# Binding the helical face of a STAS/SEC14 domain

The surface covered by the binder centered on a largely hydrophobic target helix, lined with methionines, phenylalanines and small aliphatic residues and edged by arginines. The target was a STAS/SEC14 domain-containing protein from Polyangiaceae, and the binder was a three-helix minibinder of 87 residues.

Target sequence: MSDFSDRSYATTEEPDVLIGHYIGEVTAADVQRMAVVQKEFSANRTHLFLVIDLHRVTNLTSEARRAASAEPPDPSVPTHGTAVVGASFHLRVMMTMFFRAAKLLGRVSDFPVRFFDDMAPARRWFDERRRELGLRR

Starting binder: NRADELADELVERAIRELQEELPQIIKEIREEEGGEDDEEEVERIAALVNRQFEELAIEPFRDLALRALQHGDSPFASHFQAFPLLR

The two are predicted to dock like this:
């Protein structure tokens, strides 16, 4: 994994957590690059947990918001939880509206999404999800 | 065609329902973050978010509605019948 201070990058927490770190203005290209990383992370796994880190995000483009609401392409590797961490109040409201609209319009999905201020509560939620689903740590 | 017209109608209904719920969504998020209620601030934020949401929501939600209608297993009909959007 690499740490590029002025663009998005990914890190992991083994065995099953992928963390997308977004920085500055998030574009569709950023989202698409992270989708490739997610596909690669999924290739040898039966499930994953996803973190979307927005602590350093200043703006999302409309194309990035559209790309971010696309479902993952591989239903055989379910995302058992998506934690959005560090979203500003405005971003949280917008994303909540978008997720509720998607559910209302017939995208019934087994992708629970929750918002947290930071990683610690997100990890606790993932541990709760693992217990609910009978997964090992 | 008829599928396109139904998709437009469903998207418009969904957007309007969510825009009506938006002040409550804002209040719930403020409560979770420990903020205080301020009705003027809630209304101001709701107006800003509604404008951005309406601008951004139509095409992707139309695509979702069209796919749901084509598959024939969308929860739209029962959901719209059960909520105030249909009153």

All structures and binding effects described here came from computation, not from experiment. Each step made one or more substitutions in the running best and was judged against it.

## The end of helix 1 and the binder's periphery

Step 1 made E33L + R67K + P75F. Binder E33 had formed a salt bridge with target R92, binder R67 had no stable contact, and binder P75 had grazed target V108. The set was predicted to be very harmful. No reliable pose emerged, so the damage could not be traced to any one substitution.

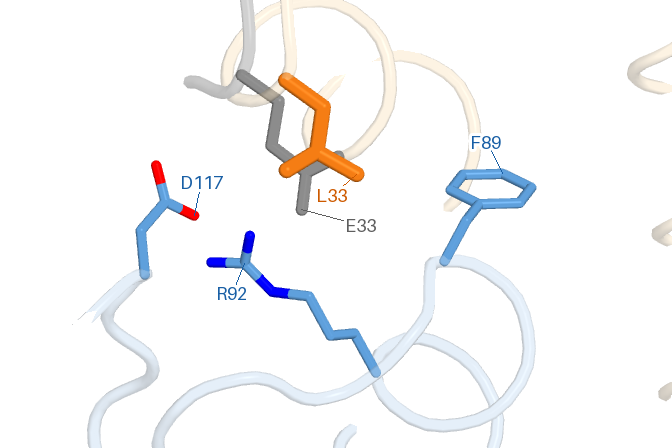
E33L beside target F89 and R92, with the old side chain in gray, the new one in orange and target residues in blue. Here and below, any dashes link polar atoms that lie close in one sampled model; the discussion ignores those that don't recur across predictions.

Step 2 made E33M alone, replacing the same partner of target R92. It was predicted to improve binding and became the running best. The methionine lay against target F89 and R92, while binder E59 lost its salt bridge to target R66. A flexible hydrophobic chain covering an aromatic ring and an arginine's stem was probably worth more than an exposed ion pair.

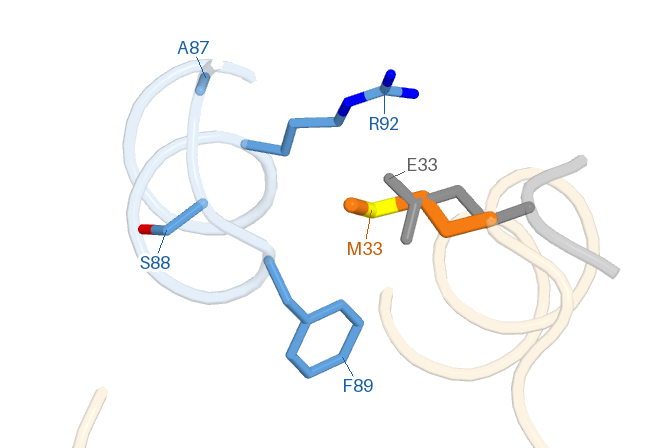
E33M near target S88, F89 and R92.

Step 3 introduced D73L at a binder loop position without a lasting target contact. The variant was expected to be a weaker binder. The leucine reached target G106, but the pose moved and binder E32 lost its salt bridge to target R92. Other contacts formed too, so the interface offered no clear explanation; the aspartate may have supported the binder's own loop.

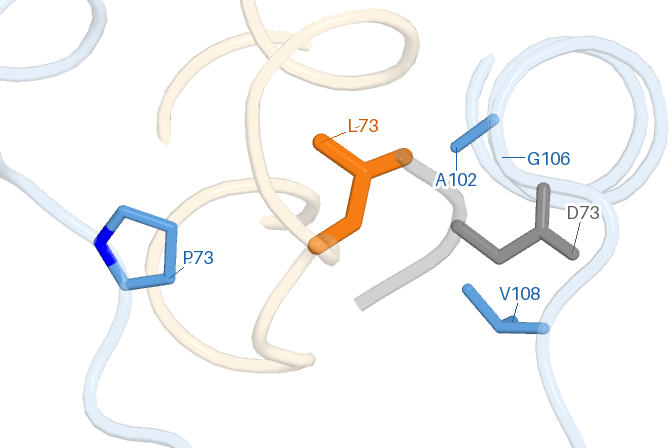
D73L near target A102, G106 and V108, with the old binder overlaid on the new pose.

In step 4, F80K replaced a helix 3 phenylalanine that rested on target G106. It was predicted to be harmless but brought no gain, and was not kept. The lysine found no stable partner, suggesting that the contact with glycine had contributed little in this pose.

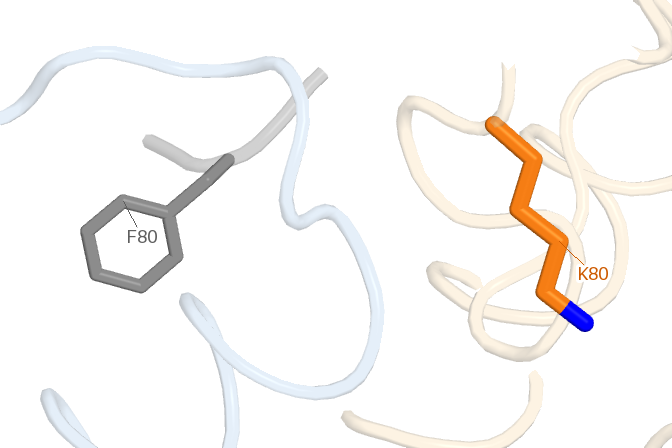
F80K, with the old binder overlaid on the new pose and no target residue close enough to draw.

## The hydrophobic stripe around target M94 and M97

Step 5 combined L22K + L56E + A65L. Binder L22 had packed against target M97, binder L56 against target S62, R65 and F98, and binder A65 had just reached target L105. Together they were predicted to destabilize the complex severely, and no dependable pose was found. Placing charges against hydrophobic residues was a plausible cause, though the bulkier leucine could also have interfered.

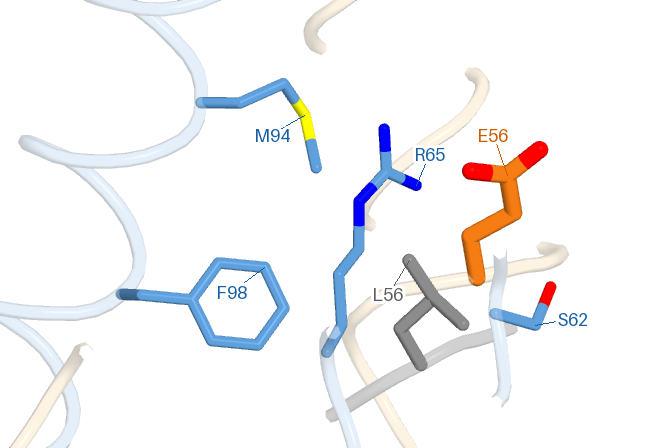
L56E near target S62, R65, M94 and F98, with the variant overlaid on the earlier pose.

Step 6 tried E20K + V49F + P60A. Binder E20 had no steady partner, binder V49 sat on target V93 and M94, and binder P60 on target S69. The computed effect was neutral, and the running best stood. The phenylalanine added target H90 and the alanine met target F98, while the lysine stayed free. In the shifted pose, binder E32 lost target R92 and binder Q52 stopped packing on target M94, so gains and losses may have canceled.

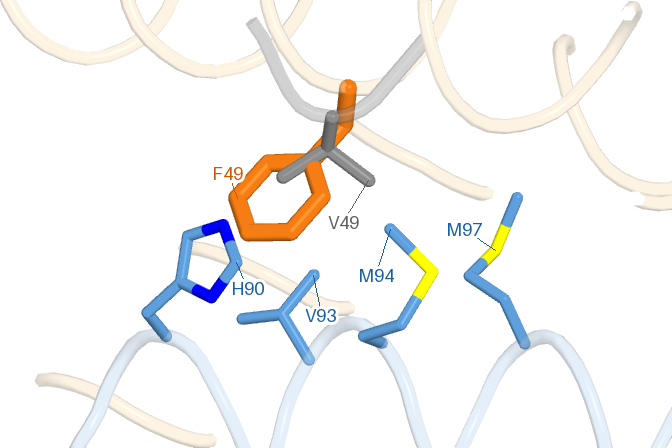
V49F among target H90, V93, M94 and M97.

Step 7 made L10P + Q19L + F80L. Binder L10 and Q19 had only brushed target L105 and M97, respectively, and binder F80 lay on target G106. The combination was computed to be highly unfavorable, with no credible pose. Because position 80 had tolerated lysine, a likelier culprit was the proline, which breaks backbone hydrogen bonding within a helix.

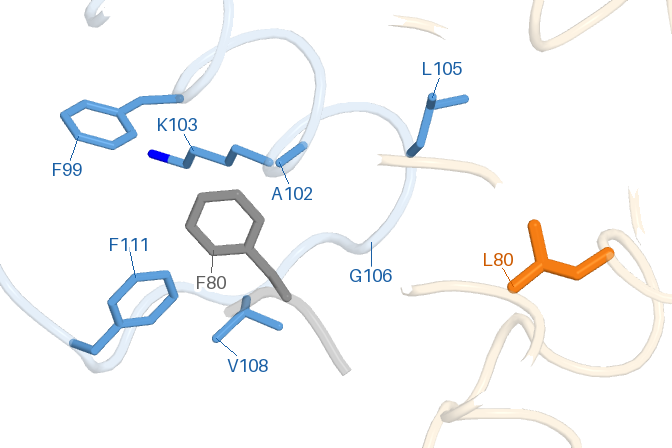
F80L near target A102, L105 and G106, with the variant overlaid on the earlier pose.

Step 8, L18D, changed a binder leucine nestled against target M97, R100 and A101. This was predicted to impair binding. The aspartate kept those neighbors, forming a salt bridge with R100 and a hydrogen bond to the A101 backbone, but the pose shifted and binder E28 lost its own bridge to R100. The new polar contacts probably could not repay the cost of burying a charge in a hydrophobic site.

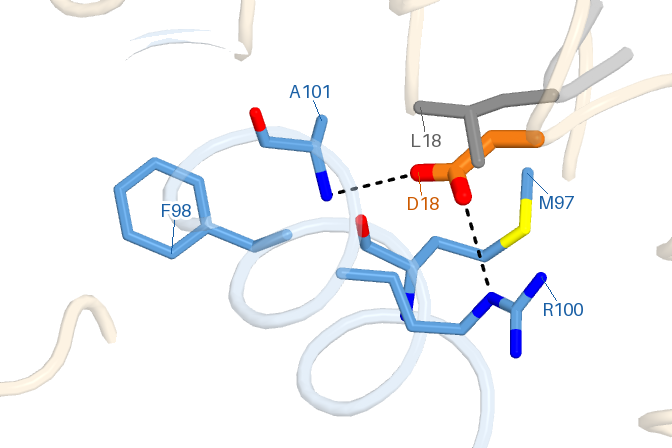
L18D beside target M97, R100 and A101.

## The patch around target F89 and H90

Step 9 tested Q52I. The binder's glutamine had hydrogen-bonded to target H90 and packed against target M94. A weaker binder was expected from this substitution. Isoleucine retained the M94 contact but could not make the hydrogen bond, and binder I25 left target T96 as the pose moved. The histidine appeared to need a polar partner.

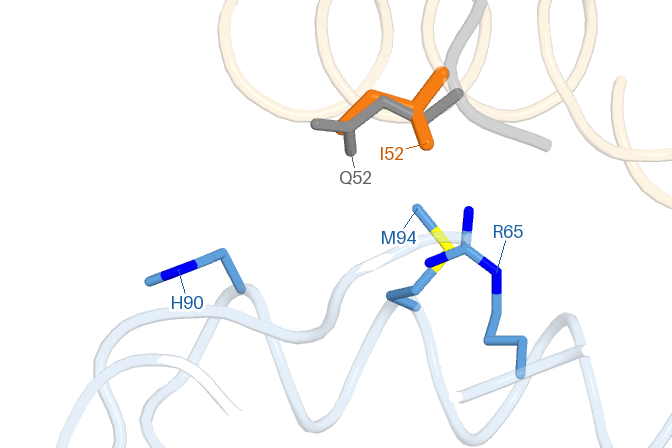
Q52I near target R65, H90 and M94.

Step 10 combined Q24E + I29T + Q52E. Binder Q24 had no persistent contact, binder I29 lay on target F89, R92 and V93, and binder Q52 was the partner of target H90 and M94. The set was predicted to stabilize the complex and became the running best. The new residues reproduced the old contacts, although the pose shifted and a few others were lost, including binder E32's salt bridge to target R92. Glutamate may have accepted the histidine's hydrogen bond better, or the added negative charge may have suited this arginine-rich face, but neither effect was isolated.

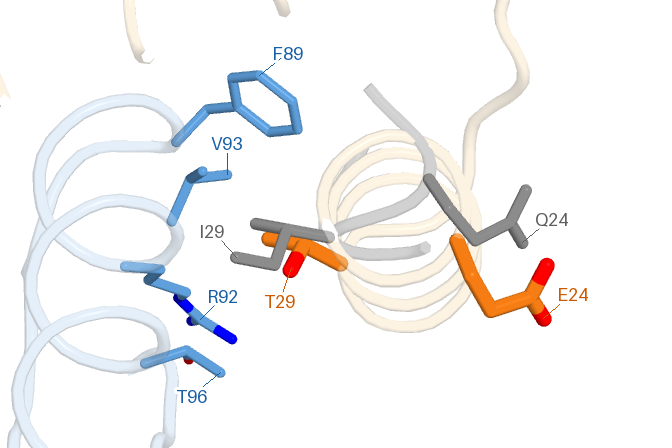
I29T and Q24E, with target F89, R92, V93 and T96.

## Target F98 and the binder's third helix

Step 11 made E28W + F61Y + F80S. Binder E28 had formed a salt bridge with target R100, binder F61 had nestled among target F98, A101, A102 and L105, and binder F80 by then had no stable contact. Binding was predicted to be greatly impaired, and the model gave no trustworthy pose. Losing the ion pair or forcing a hydroxyl into a nonpolar pocket could each have contributed.

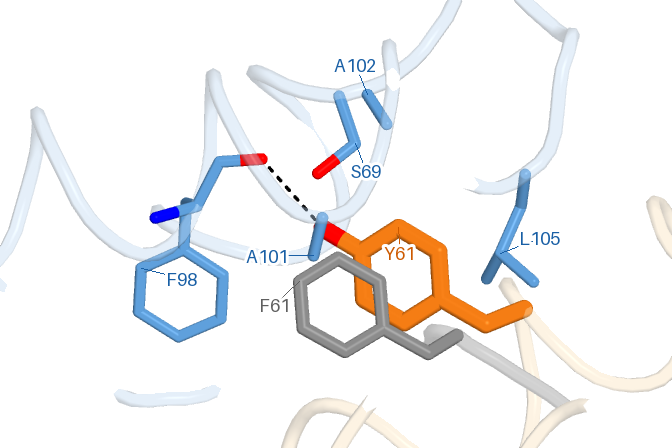
F61Y among target F98, A101, A102 and L105.

Step 12 brought V11I + F53L + F80K. Binder V11 had touched target L105, binder F53 had covered target M94 and M97, and binder F80 had no steady partner. This variant was expected to be a much weaker binder. In the altered pose, neither the isoleucine nor the lysine held a contact, and the leucine only grazed target M97. Since F80K alone had earlier been neutral, the lost hydrophobic packing at positions 11 and 53 was the more likely cause.

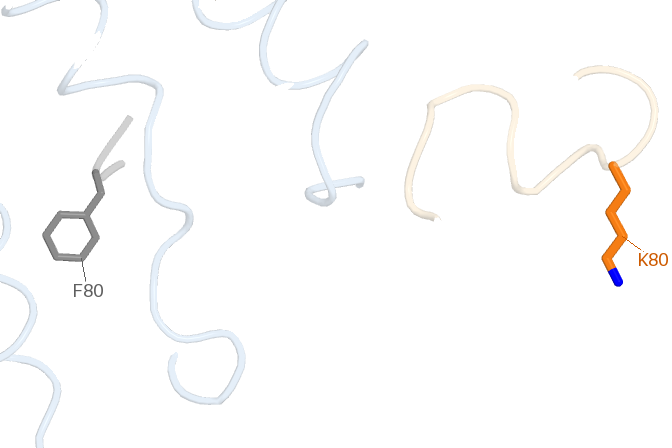
F80K, shown with the old binder placed on the new pose and no target residue within drawing range.

Step 13 made F61L + P84I + R87S. Binder F61 occupied the pocket of target F98, A101, A102 and L105, binder P84 had no lasting contact, and binder R87 lay near the like-charged target R65. The set was predicted to be helpful and was carried forward.

The leucine kept all of that pocket except A102. The isoleucine packed against target R65 and made a backbone hydrogen bond to it, while the serine lightly touched target T58, N59 and R65. As the pose shifted, binder F53 regained a contact with target F98. Relieving charge repulsion and replacing proline, which has no backbone NH, may both have helped the binder's tail settle, though the credit could not be divided.

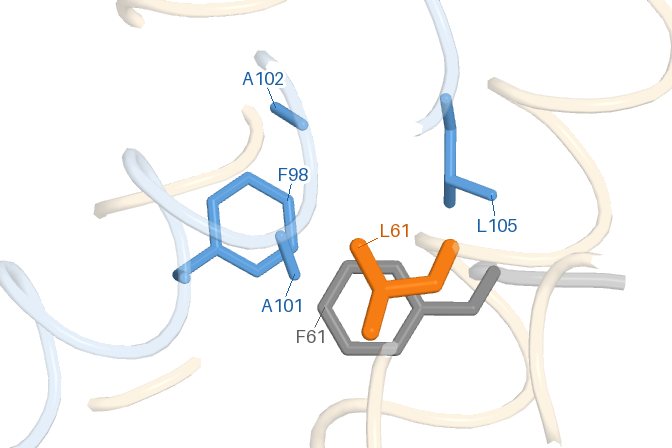
F61L within the pocket of target F98, A101, A102 and L105.

Step 14, S78A, altered a helix 3 serine without a stable target contact. It was computed to be neither favorable nor unfavorable, and was not retained. The alanine touched target F111, a contact apparently too small to matter.

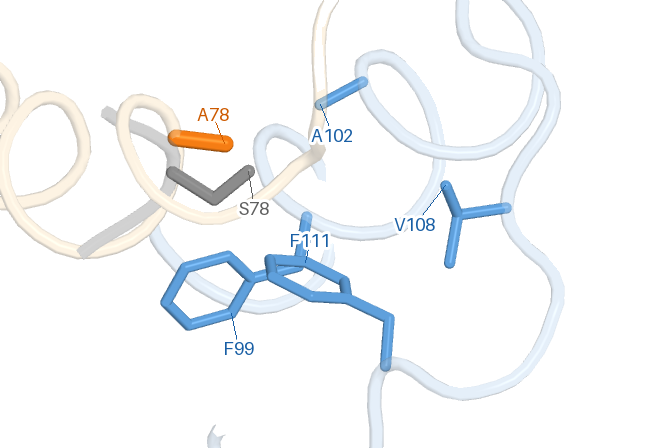
S78A near target F99, A102, V108 and F111.

## Helices 1 and 2 over target H90, V93 and M94

Step 15 tried R2E + V49F + P60A. Binder R2 had no regular partner, binder V49 sat on target V93 and M94, and binder P60 now rested on target F98. The combination was predicted to be harmful. The glutamate stayed free, the alanine only skimmed target S69 and F98, and the phenylalanine spread onto target F89 and H90. Binder I45 and L48 lost those same residues and binder I25 lost target M97, suggesting that the ring displaced existing packing.

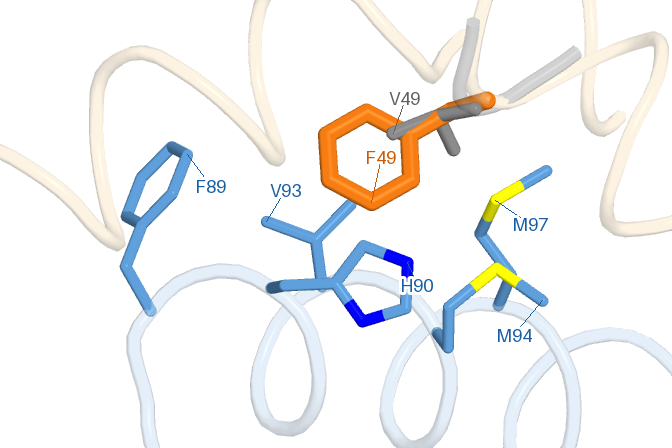
V49F against target F89, H90, V93 and M94.

Step 16 combined I26V + E41I + V49F. Binder I26 had packed on target V93, binder V49 on target V93 and M94, and binder E41 had no steady contact. These substitutions were predicted to destabilize the complex. The valine made only glancing contacts, the isoleucine found no partner, and the phenylalanine again reached target F89 and H90. Despite gains elsewhere, binder I25 lost target V93 and M97. V49F was never tested alone, but its extra contacts never came with a predicted gain.

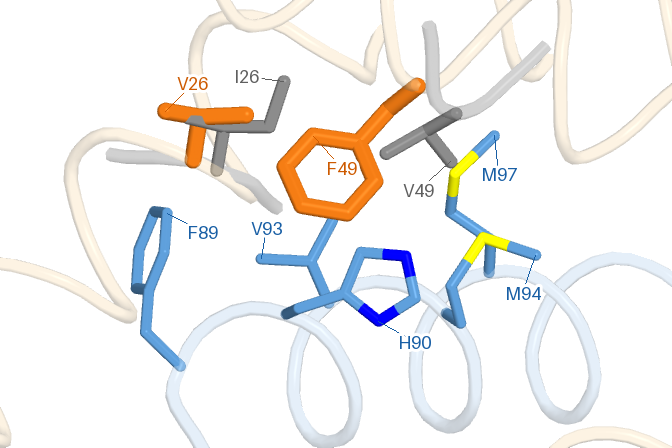
V49F and I26V around target F89, H90, V93, M94 and M97.

Step 17 made R30P + E52L + L56F. Binder R30 had lain on target F89, binder E52 had hydrogen-bonded to target H90 and packed on M94, and binder L56 had brushed target R65 and M94. The result was computed to be strongly unfavorable. The phenylalanine packed on target R65 and the leucine kept M94, but the hydrogen bond vanished, as it had with Q52I. The proline scarcely touched target F89 and R92 and may have distorted helix 1, where binder I25 and M33 lost contacts.

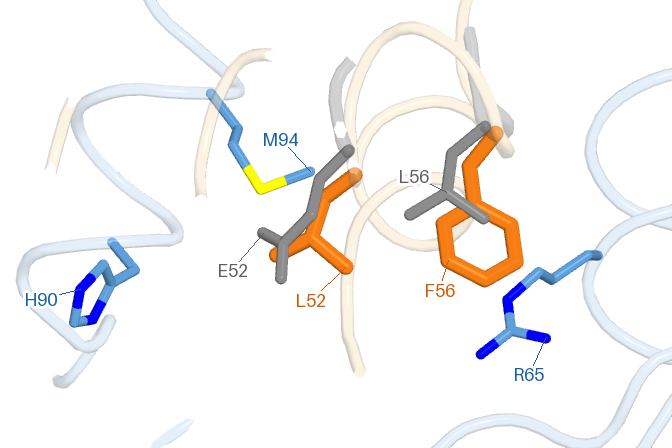
E52L and L56F near target R65, H90 and M94.

Step 18 introduced L22H + R30Y + E52Q. Binder L22 had contacted target M97, binder R30 target F89, and binder E52 target H90 and M94. A far weaker binder was expected. The new residues kept the packing partners, but the H90 hydrogen bond disappeared, binder E17 lost target L104, and binder L18 lost target R100 and A101. Glutamine had made that bond in earlier designs, so the polar histidine against target M97, or the tyrosine, may have unsettled the fit.

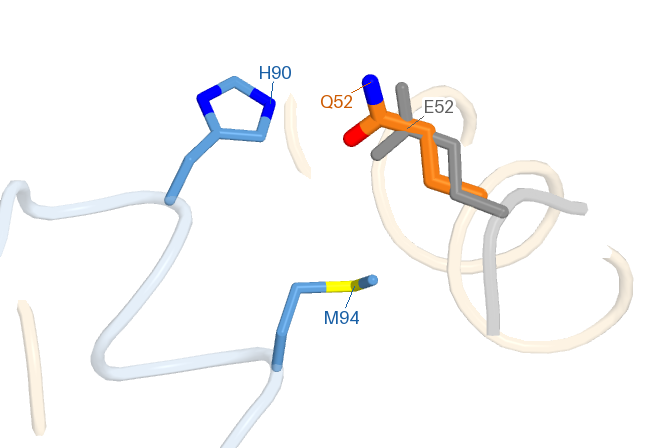
E52Q beside target H90 and M94.

Step 19 made E28Q + F53Y + F83W. Binder E28 had paired with target R100, binder F53 had covered target M94, M97 and F98, and binder F83 had packed on the target's strand residues Y22 and I52. The set was predicted to impair binding. The tyrosine added hydrogen bonds to the backbone of target M97 and F98, and the tryptophan also reached target L54, V57, L60 and M95. However, the glutamine lost the salt bridge, and binder I25, L48 and E52 lost packing. Those losses, or the cost of burying a hydroxyl, may have outweighed the additions.

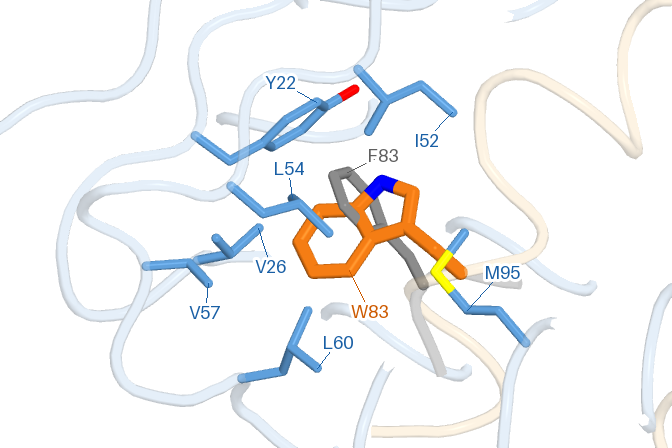
F83W among target Y22, I52, L54, V57, L60 and M95.

## The interface as a whole

The best design came from step 13 and carried Q24E + I29T + E33M + Q52E + F61L + P84I + R87S. It was expected to be a much stronger binder than the starting design, and its interface was modeled with confidence.

Final binder: NRADELADELVERAIRELQEELPEIIKETREEMGGEDDEEEVERIAALVNREFEELAIEPLRDLALRALQHGDSPFASHFQAFILLS

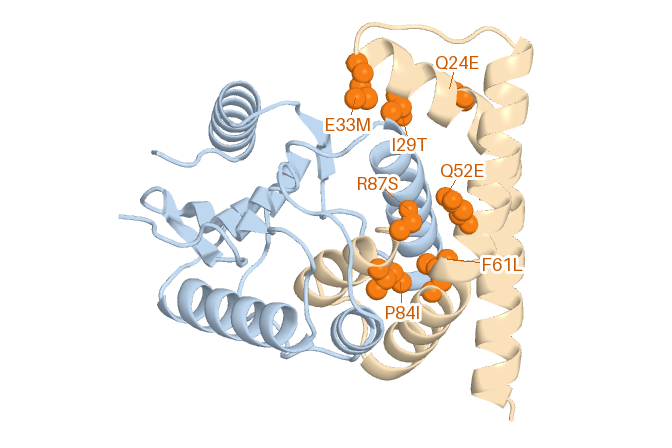
The final complex, with the target in pale blue, the binder in pale orange and side chains that differ from the start as orange spheres.

The predictions favored continuous nonpolar cover over the target helix from F89 to L105. Binder L18, L22, I25, V49, F53 and L61 supplied its core, with methionine at binder position 33 over target F89 and R92. Helix 3 and the tail extended it, placing binder F80 on target V31, M34 and A35, binder F83 on target Y22 and I52, and binder L85 on target M94 and F98. Many of these residues were changed only in groups or never, so their individual worth remained uncertain.

At the edges, the predictions favored a hydrogen-bonding residue, here glutamate, at binder position 52 for target H90, and an acidic residue at position 28 for target R100. Near target R65, the preferred design had isoleucine at binder position 84 and no positive charge at 87.

The predictions argued against charged or polar groups on the hydrophobic stripe, especially at binder positions 18 and 22, against new prolines in helix 1, and against larger aromatic side chains that gained contacts while their neighbors lost them.